# Side chains at the interface between a minibinder and a MEDS domain protein

A histidine stands out on one surface of the MEDS domain-containing protein from Mycobacteriaceae. Its ring can both lie against hydrocarbon side chains and form hydrogen bonds, and it shares the site with nonpolar helical residues, a loop phenylalanine and several charged groups. Variants of a 65-residue minibinder were compared against this site. All the structures and effects on binding described here were computed by structure prediction, and none was measured in a laboratory.

Target sequence: MMRAQAVLDSAAGLAPFGHVAWGYQNRAEFLSRAAEYIADGLRQNQFIVYAAQGTRETLRAELAAMPGVGEYLGSGRITAIPAQDYFVYLSGSDVVDADAALARYLSVLEWAIANGYTGVRAIANVTPVARTAVQRDALARLEYLIDQRMAVLPVAALCAYDTGVLGAAAEELICLHPFVSEGSVKFRLYADPDADVDFALAGEIDASADALFETTLRRVWPLESGHTLRIDAQRLTFISHQQLVMLEERAREQDSKVQLWTEQPVINRLVDVLGLRHVRADAKPV

Starting binder sequence: HERLRRHLYAQVFAWNNGATLDEVDALERELDRIVADDESGDEIIAFIYQLLYRVIRNLRAKARQ

This is the structural model for those sequences.
């Protein structure tokens, strides 16, 4: 069974658990998405984490104004956290400590379950920790690693990225989510619960996305220890011959293999015509 | 399909290293000839040709920058 994924035009009516990236352009948009996302979590008895820029008092005022949310503000089911206090940082920096953050967020989940919640639902403005290339390297590690856990745990998260501040750099993080806002990225790379799959690819990887795809693989491939990188490409509608060659060269340099699971005859034909030896494309075994 | 294979790698080289408008035009003429010479009726190969023309359009746009 493949992991749920989609391109979204709203944050309402989503599955109870999942990993969402939302590219937004202004705070009113962010608040609208937060309201609908949080309201669903409250109906499902999830513990709510609201992490955004501002003081705790400002964040609570925002929550109080959200339809279907404000009435729960005194219930203890919602925690409001200034964004700078939500992240775990490498000592003396504004760069996330991905491993420590992962451990903390899993600890919050454990607490929530012990206290009778069905899971955790977090909405977090991650813009402040995504501004620089060094920050994005670390945040991408966190996004990738937490997504692996979220594929099999009762956690929902909406990671919000201010595209007015980040521009195209937001794509580096948004593409690491199975659920993304409409128009935000052309492809997605995300975890799969199948132990025989390292990650899934969805969408379209054309020549215009080559720098992004290369950057993404540079960040995540070293985190996988197997001799063969096993990619579920069943939802990948296109990959250019340029990127197939890049995969071949990377695999050859590392004395490893890439297995693309796909039924698309065009991809199979390109692998054959290119004469690739380290990249294979086959239908996924049942 | 040795000519097609060589063309595919030529496009990768042009994309990675940059190409002039004249070089992009030459790639397109080569692809035109490959397409014209292909009598296979292979629908998958025909679709690949469409993809390769899209890459040439992108190379041309890149060369004009």
């Amino acid at each position: 069974m493949m992991r749920a994924q989609a391109v979204l035009d709203s944050a309402a009516g989503l599955a109870p658990f999942g990993h969402v990236a939302w590219g937004y352009q202004n705070r009113a948009e962010f608040l609208s998405r937060a309201a609908e996302y949080i309201a669903d979590g409250l109906r499902q008895n999830q513990f709510i984490v609201y992490a955004a820029q501002g003081t705790r008092e400002t964040l609570r005022a925002e929550l109080a104004a959200m339809p279907g949310v404000g009435e729960y503000l005194g219930s203890g089911r919602i925690t409001a956290i200034p964004a700078q206090d939500y992240f775990v940082y490498l000592s003396g920096s504004d760069v996330v400590d991905a491993d420590a953050a992962l451990a903390r967020y899993l600890s919050v989940l454990e607490w929530a379950i012990a206290n009778g919640y069905t899971g955790v639902r977090a909405i977090a403005n991650v813009t402040p920790v995504a501004r620089t290339a060094v920050q994005r390297d670390a945040l991408a590690r966190l996004e990738y690693l937490i997504d692996q856990r979220m594929a099999v745990l009762p956690v929902a998260a909406l990671c919000a990225y201010d595209t007015g501040v980040l521009g195209a750099a937001a794509e580096e993080l948004i593409c690491l989510h199975p659920f993304v806002s409409e128009g935000s990225v052309k492809f997605r790379l995300y975890a799969d619960p199948d132990a025989d799959v390292d990650f899934a690819l969805a969408g379209e990887i054309d020549a215009s996305a080559d720098a992004l795809f290369e950057t993404t693989l540079r960040r995540v491939w070293p985190l996988e220890s197997g001799h063969t990188l096993r990619i579920d490409a069943q939802r990948l509608t296109f990959i250019s011959h340029q990127q197939l060659v890049m995969l071949e060269e990377r695999a050859r340099e590392q004395d490893s293999k890439v297995q693309l699971w796909t039924e698309q005859p065009v991809i199979n034909r390109l692998v054959d015509v290119l004469g690739l030896r380290h990249v294979r494309a086959d239908a996924k075994p049942v | 399909h040795e000519r097609l294979r060589r063309h595919l790698y030529a496009q990768v080289f042009a994309w990675n290293n940059g190409a002039t408008l004249d070089e992009v035009d030459a790639l397109e003429r080569e692809l035109d000839r490959i397409v014209a010479d292909d009598e296979s009726g292979d629908e998958i190969i025909a679709f690949i040709y469409q993809l390769l023309y899209r890459v040439i359009r992108n190379l041309r746009a890149k060369a004009r920058q």

In the starting model, Leu8, Gln11 and Val12 of the binder's first helix met that histidine, target His241. The binder's third helix laid Ile44, Phe47 and Ile48 against the target helix bearing Val266, Arg269 and Leu270. Throughout, residues numbered up to 65 belong to the binder and those above 200 to the target. Each trial altered the running best, initially the starting design, and was compared with it.

## Trial 1: I44Y

I44Y was predicted to impair binding severely. Ile44, in the binder's third helix, had rested against target Pro265, Val266 and Arg269, whereas the tyrosine variant could not be placed on the target with confidence. A long aromatic side chain may not fit a surface suited to compact isoleucine. The starting design was retained.

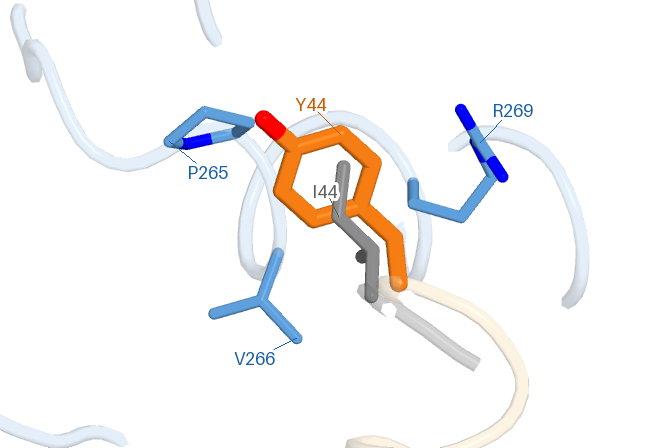
I44Y beside target Pro265, Val266 and Arg269, with the old side chain in gray, the new one in orange and target residues in blue. Here and below, any dashes link polar atoms that lie close in one sampled model; the text goes by what most predictions agree on, which may be fewer bonds.

## Trial 2: Y9M/I48E

The Y9M/I48E variant was predicted to bind far worse and was set aside. Tyr9, in the first helix, had covered target Val245 and Leu274 and hydrogen-bonded to the Leu274 backbone. Ile48, in the third, had lain against Arg269 and Leu270. No reliable arrangement emerged for the variant. Methionine lacks tyrosine's hydroxyl, and glutamate brings a charge to a largely nonpolar contact, so either substitution could have been responsible.

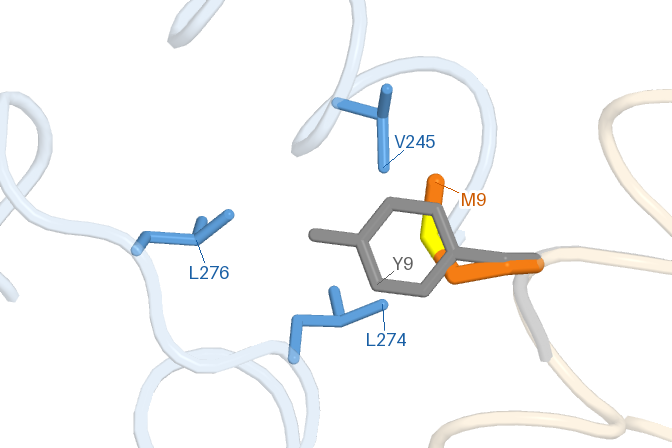
Y9M near target Val245, Leu274 and Leu276, with the variant laid onto the earlier design's pose.

## Trial 3: R54T

R54T was predicted to weaken binding greatly, so arginine stayed. This third-helix residue had made no consistent contact with the target, yet replacing it left the binder's placement uncertain. The contacts do not explain the result, although threonine's poorer helix-forming tendency or the loss of positive charge might.

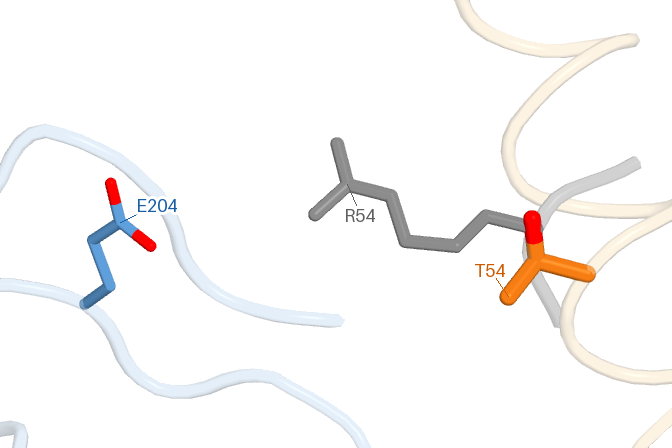
R54T shown with target Glu204.

## Trial 4: L4M/W15T

Together, L4M/W15T were predicted to be highly damaging, and neither was kept. Near opposite ends of the first helix, Leu4 had touched target Val273, while Trp15 had leaned on Ala207 and Gln242 and hydrogen-bonded to Asp210. The variant yielded no dependable complex. Threonine has neither the reach nor the broad face of tryptophan, a plausible cause, but its effect was not separated from that of L4M.

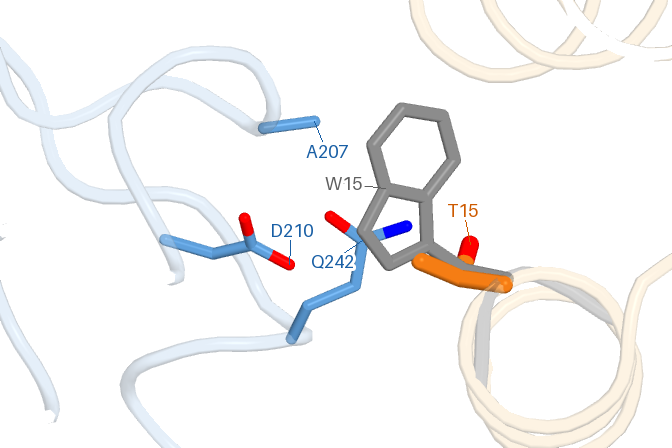
W15T superimposed on the earlier design's pose, with target Ala207, Asp210 and Gln242.

## Trial 5: Y9L

With Y9L, the binder was predicted to bind more weakly. Its position on the target became unclear, so no new contacts could be assigned. Leucine is hydrophobic but cannot reproduce the hydrogen bond from Tyr9 to the backbone of target Leu274, which suggests that the hydroxyl, the ring's shape or both mattered. Tyr9 remained.

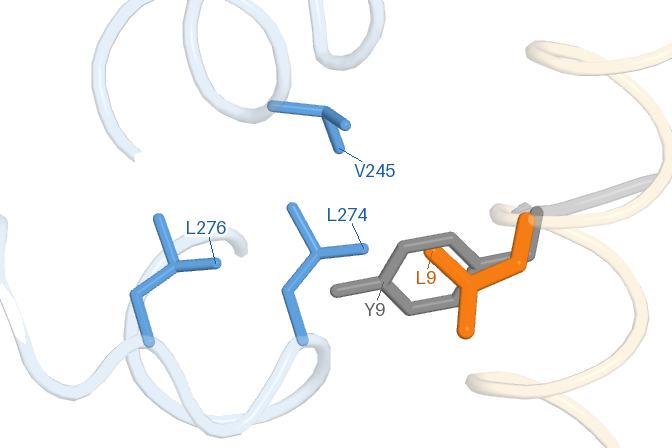
Y9L alongside target Val245, Leu274 and Leu276.

## Trial 6: L52Y

L52Y was predicted to impair binding sharply. Leu52, in the third helix, had only grazed target His241, and with tyrosine there the model found no convincing way to seat the binder. There may have been too little room for a large, rigid ring. The starting design was still the running best.

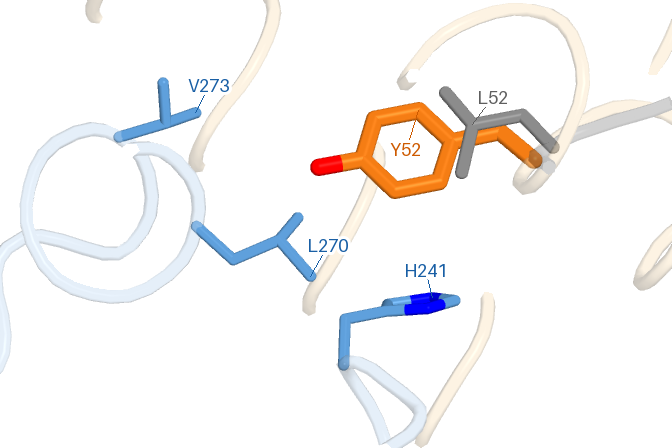
L52Y with target His241, Leu270 and Val273.

## Trial 7: N16R

N16R was predicted to strengthen binding. Asn16, late in the first helix, had lacked a stable partner on the target, whereas Arg16 formed a salt bridge with Glu249. Arginine's length and positive charge probably let it engage a carboxylate beyond the reach of short, neutral asparagine. This variant became the running best.

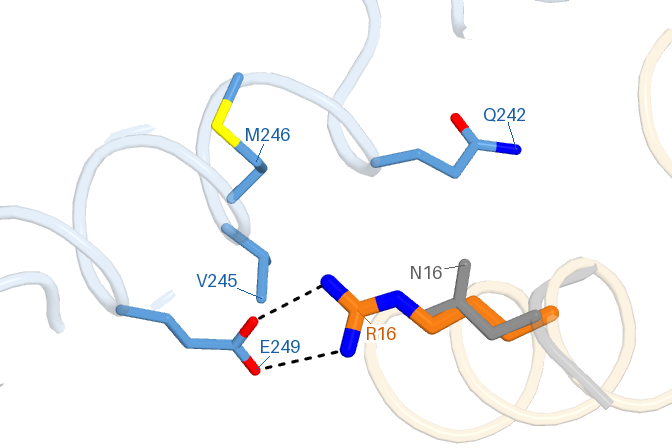
N16R with target Gln242, Val245, Met246 and Glu249.

## Trial 8: L4V/L52K

Adding L4V/L52K was predicted to weaken binding. The shorter Val4 scarcely reached target Val273, and Lys52 gave up leucine's faint contact with His241. Elsewhere, binder Arg5 lost its packing against Leu274, and Leu8 parted from Leu270 and Val273.

New contacts appeared too: a backbone hydrogen bond between Leu8 and His241, and packing of Trp15 against Asp210 and Glu43 against Val266. These apparently did not offset the looser nonpolar fit, though neither substitution can be blamed alone. Both were dropped.

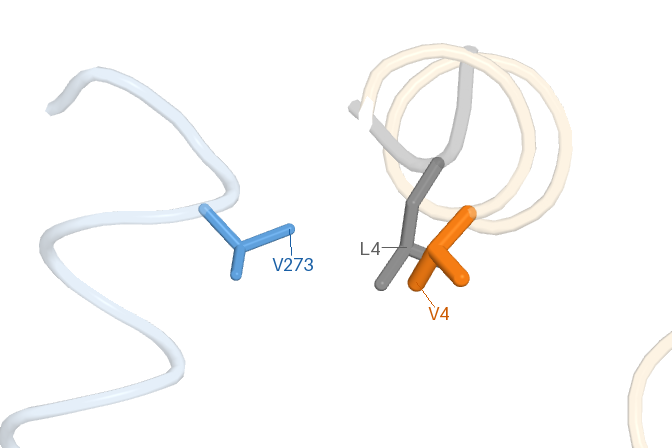
L4V next to target Val273.

## Trial 9: L8I

The L8I variant was predicted to bind much more weakly. In the middle of the first helix, Leu8 had spanned target His241, Leu270, Val273 and Leu274, but Ile8 reached only His241 and Leu274. Binder Gln11 also lost its hydrogen bond to His241, although Leu52 now lay against that residue. Isoleucine branches closer to the backbone than leucine, and that difference in shape may have disturbed the fit around the histidine. Leu8 was kept.

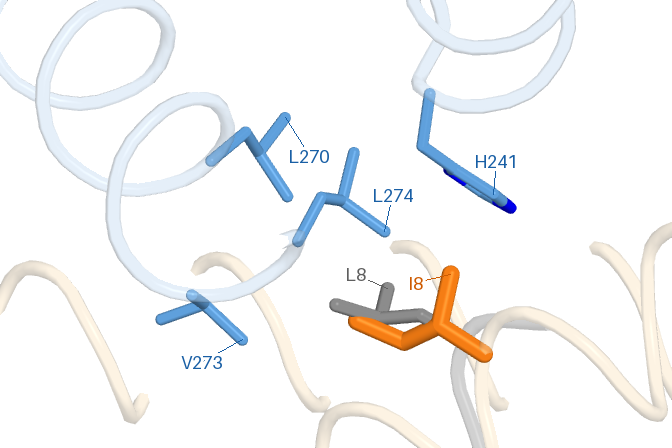
L8I among target His241, Leu270, Val273 and Leu274.

## Trial 10: I45L/L52A

I45L/L52A was predicted to improve binding greatly. Neither third-helix position gained contact itself: Leu45 only brushed target Arg269, against which Ile45 had rested, and Ala52 remained marginal at His241. However, binder Arg54 now formed a salt bridge with Asp206 and lay against both that residue and Phe238, while Leu8 lost contact with Leu270 and Val273.

Leucine and alanine both favor helices, and less bulk at position 52 may have let the third helix settle toward the target's loops. The credit cannot be divided between the substitutions. Both joined N16R in the running best.

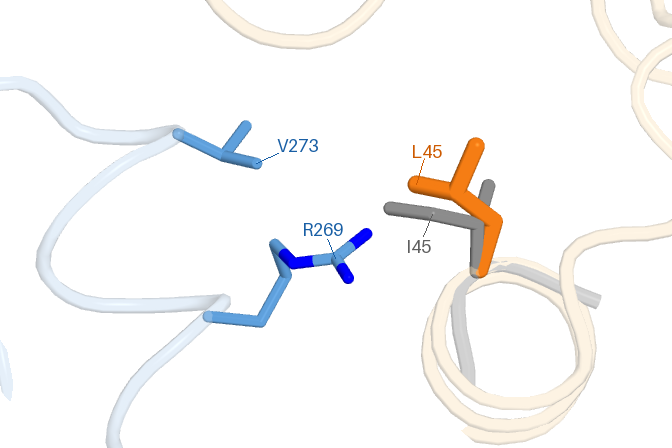
I45L beside target Arg269 and Val273.

## Trial 11: V55H

V55H was predicted to be very damaging. In the running best, Val55 of the third helix had nestled against target His241 and Gln242, but the variant had no well-defined bound position. The larger, more polar ring was perhaps hard to accommodate among the side chains then surrounding it. The running best was unchanged.

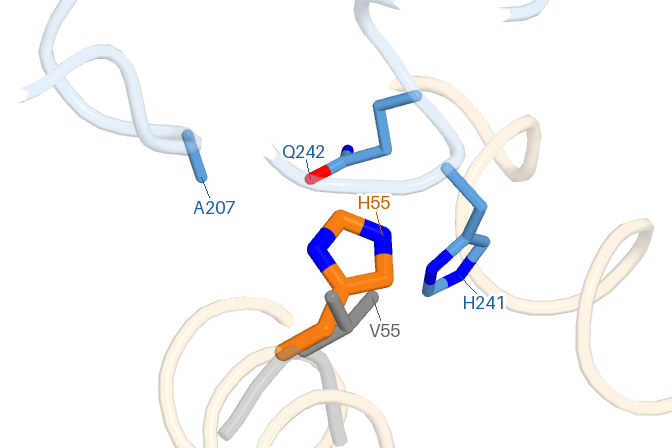
V55H overlaid on the earlier design's pose, with target Ala207, His241 and Gln242.

## Trial 12: V12A/L51F

A binder carrying V12A/L51F was predicted to bind far worse and was not taken forward. In the first helix, Val12 had contacted target His241, Gln242 and Val245, of which Ala12 kept only Gln242. In the third, Leu51 had by now been lying against Phe238, Ser240 and His241, whereas Phe51 met Phe238, Val266 and Leu270. Both positions thus withdrew from His241, and either the space left by alanine or the bulk of phenylalanine could explain the result.

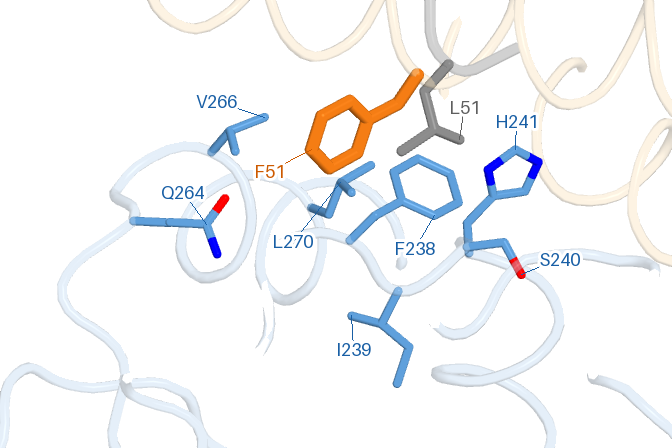
L51F with surrounding target residues, including Phe238, Ser240, His241, Val266 and Leu270.

## Trial 13: L4E/L51R

L4E/L51R was predicted to weaken binding drastically. Leu4 had covered target Val273, and Leu51 had sat against Phe238, Ser240 and His241. With both replaced, the modelled complex was too uncertain to interpret. Charged groups are costly to remove from water and probably suited these packing sites poorly, though their separate effects are unknown. Both leucines stayed.

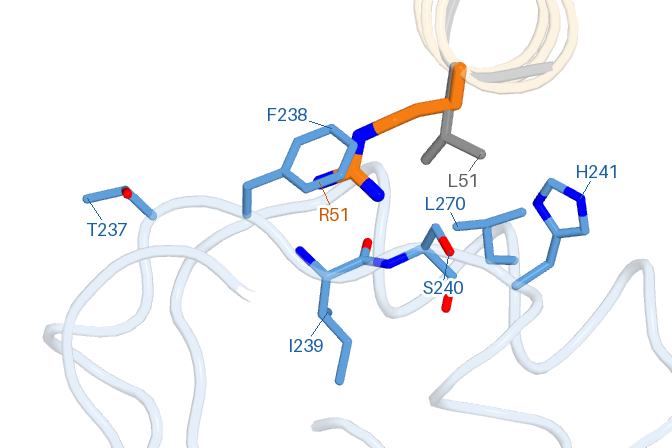
L51R placed on the earlier design's pose, near target Phe238, Ser240, His241 and Leu270.

## Trial 14: L51I/V55H

The L51I/V55H variant was predicted to bind more tightly and became the running best. Ile51 kept leucine's contacts with target Phe238 and Ser240 but released His241. His55 lay against His241 and Gln242, as valine had, and added a hydrogen bond to Gln242. Binder Asn58 also gained a hydrogen bond to Asp206.

V55H alone had been predicted to be very damaging in the same design, so its effect depended on residue 51, one helical turn away. Isoleucine may have made room for the new ring by drawing back from His241. L51I was not tried alone, and its independent value is unknown.

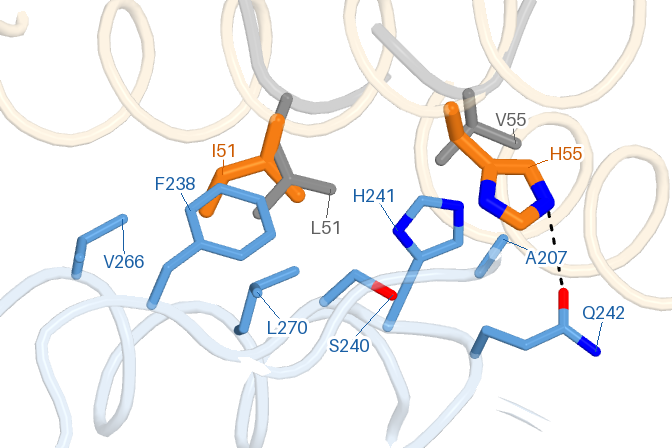
L51I/V55H with target residues including Phe238, Ser240, His241 and Gln242.

## The design carrying N16R/I45L/L51I/L52A/V55H

The best design overall combined N16R/I45L/L51I/L52A/V55H. It was predicted to bind far better than the starting design, and its interface was modelled with confidence.

Final binder sequence: HERLRRHLYAQVFAWRNGATLDEVDALERELDRIVADDESGDEILAFIYQIAYRHIRNLRAKARQ

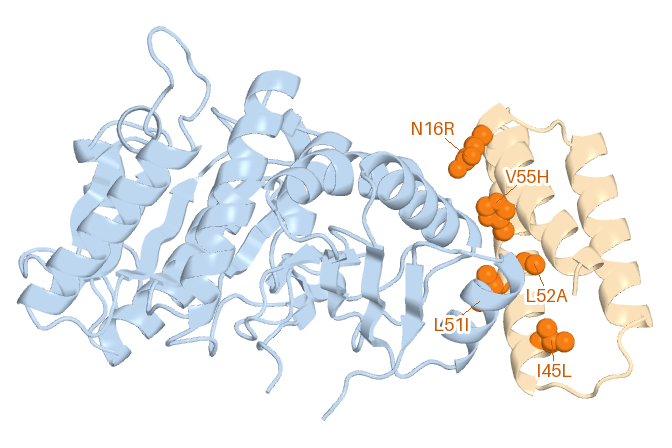
The whole final complex, with the target in pale blue, the binder in pale orange and side chains that differ from the start as orange spheres.

## What the predictions favor against this target

On the binder's first helix, the predictions favor closely fitted nonpolar side chains at Leu4, Leu8 and Val12, which between them cover target His241, Val245, Val273 and Leu274. Beside these belong residues that both pack and hydrogen-bond: Tyr9 to the Leu274 backbone, Gln11 to His241 and Trp15 to Asp210.

On the third helix, they favor hydrophobic Ile44, Phe47 and Ile48 against the target stretch from Pro265 to Leu270, along with two pairings: Leu45 with a small Ala52, and Ile51 with His55. Around this core they favor complementary polar groups, with binder Arg16 facing Glu249, Asp42 facing Arg269, Arg54 facing Glu204 and Asp206, and Asn58 hydrogen-bonding to Asp206.

The predictions argue against tyrosine at binder position 44 or 52, isoleucine at 8, leucine at 9, threonine at 54, and histidine at 55 while leucine remains at 51. Less certainly, because these came only in pairs, they disfavor charges at 4, 48, 51 or 52, phenylalanine at 51, and smaller side chains at 4, 12 or 15.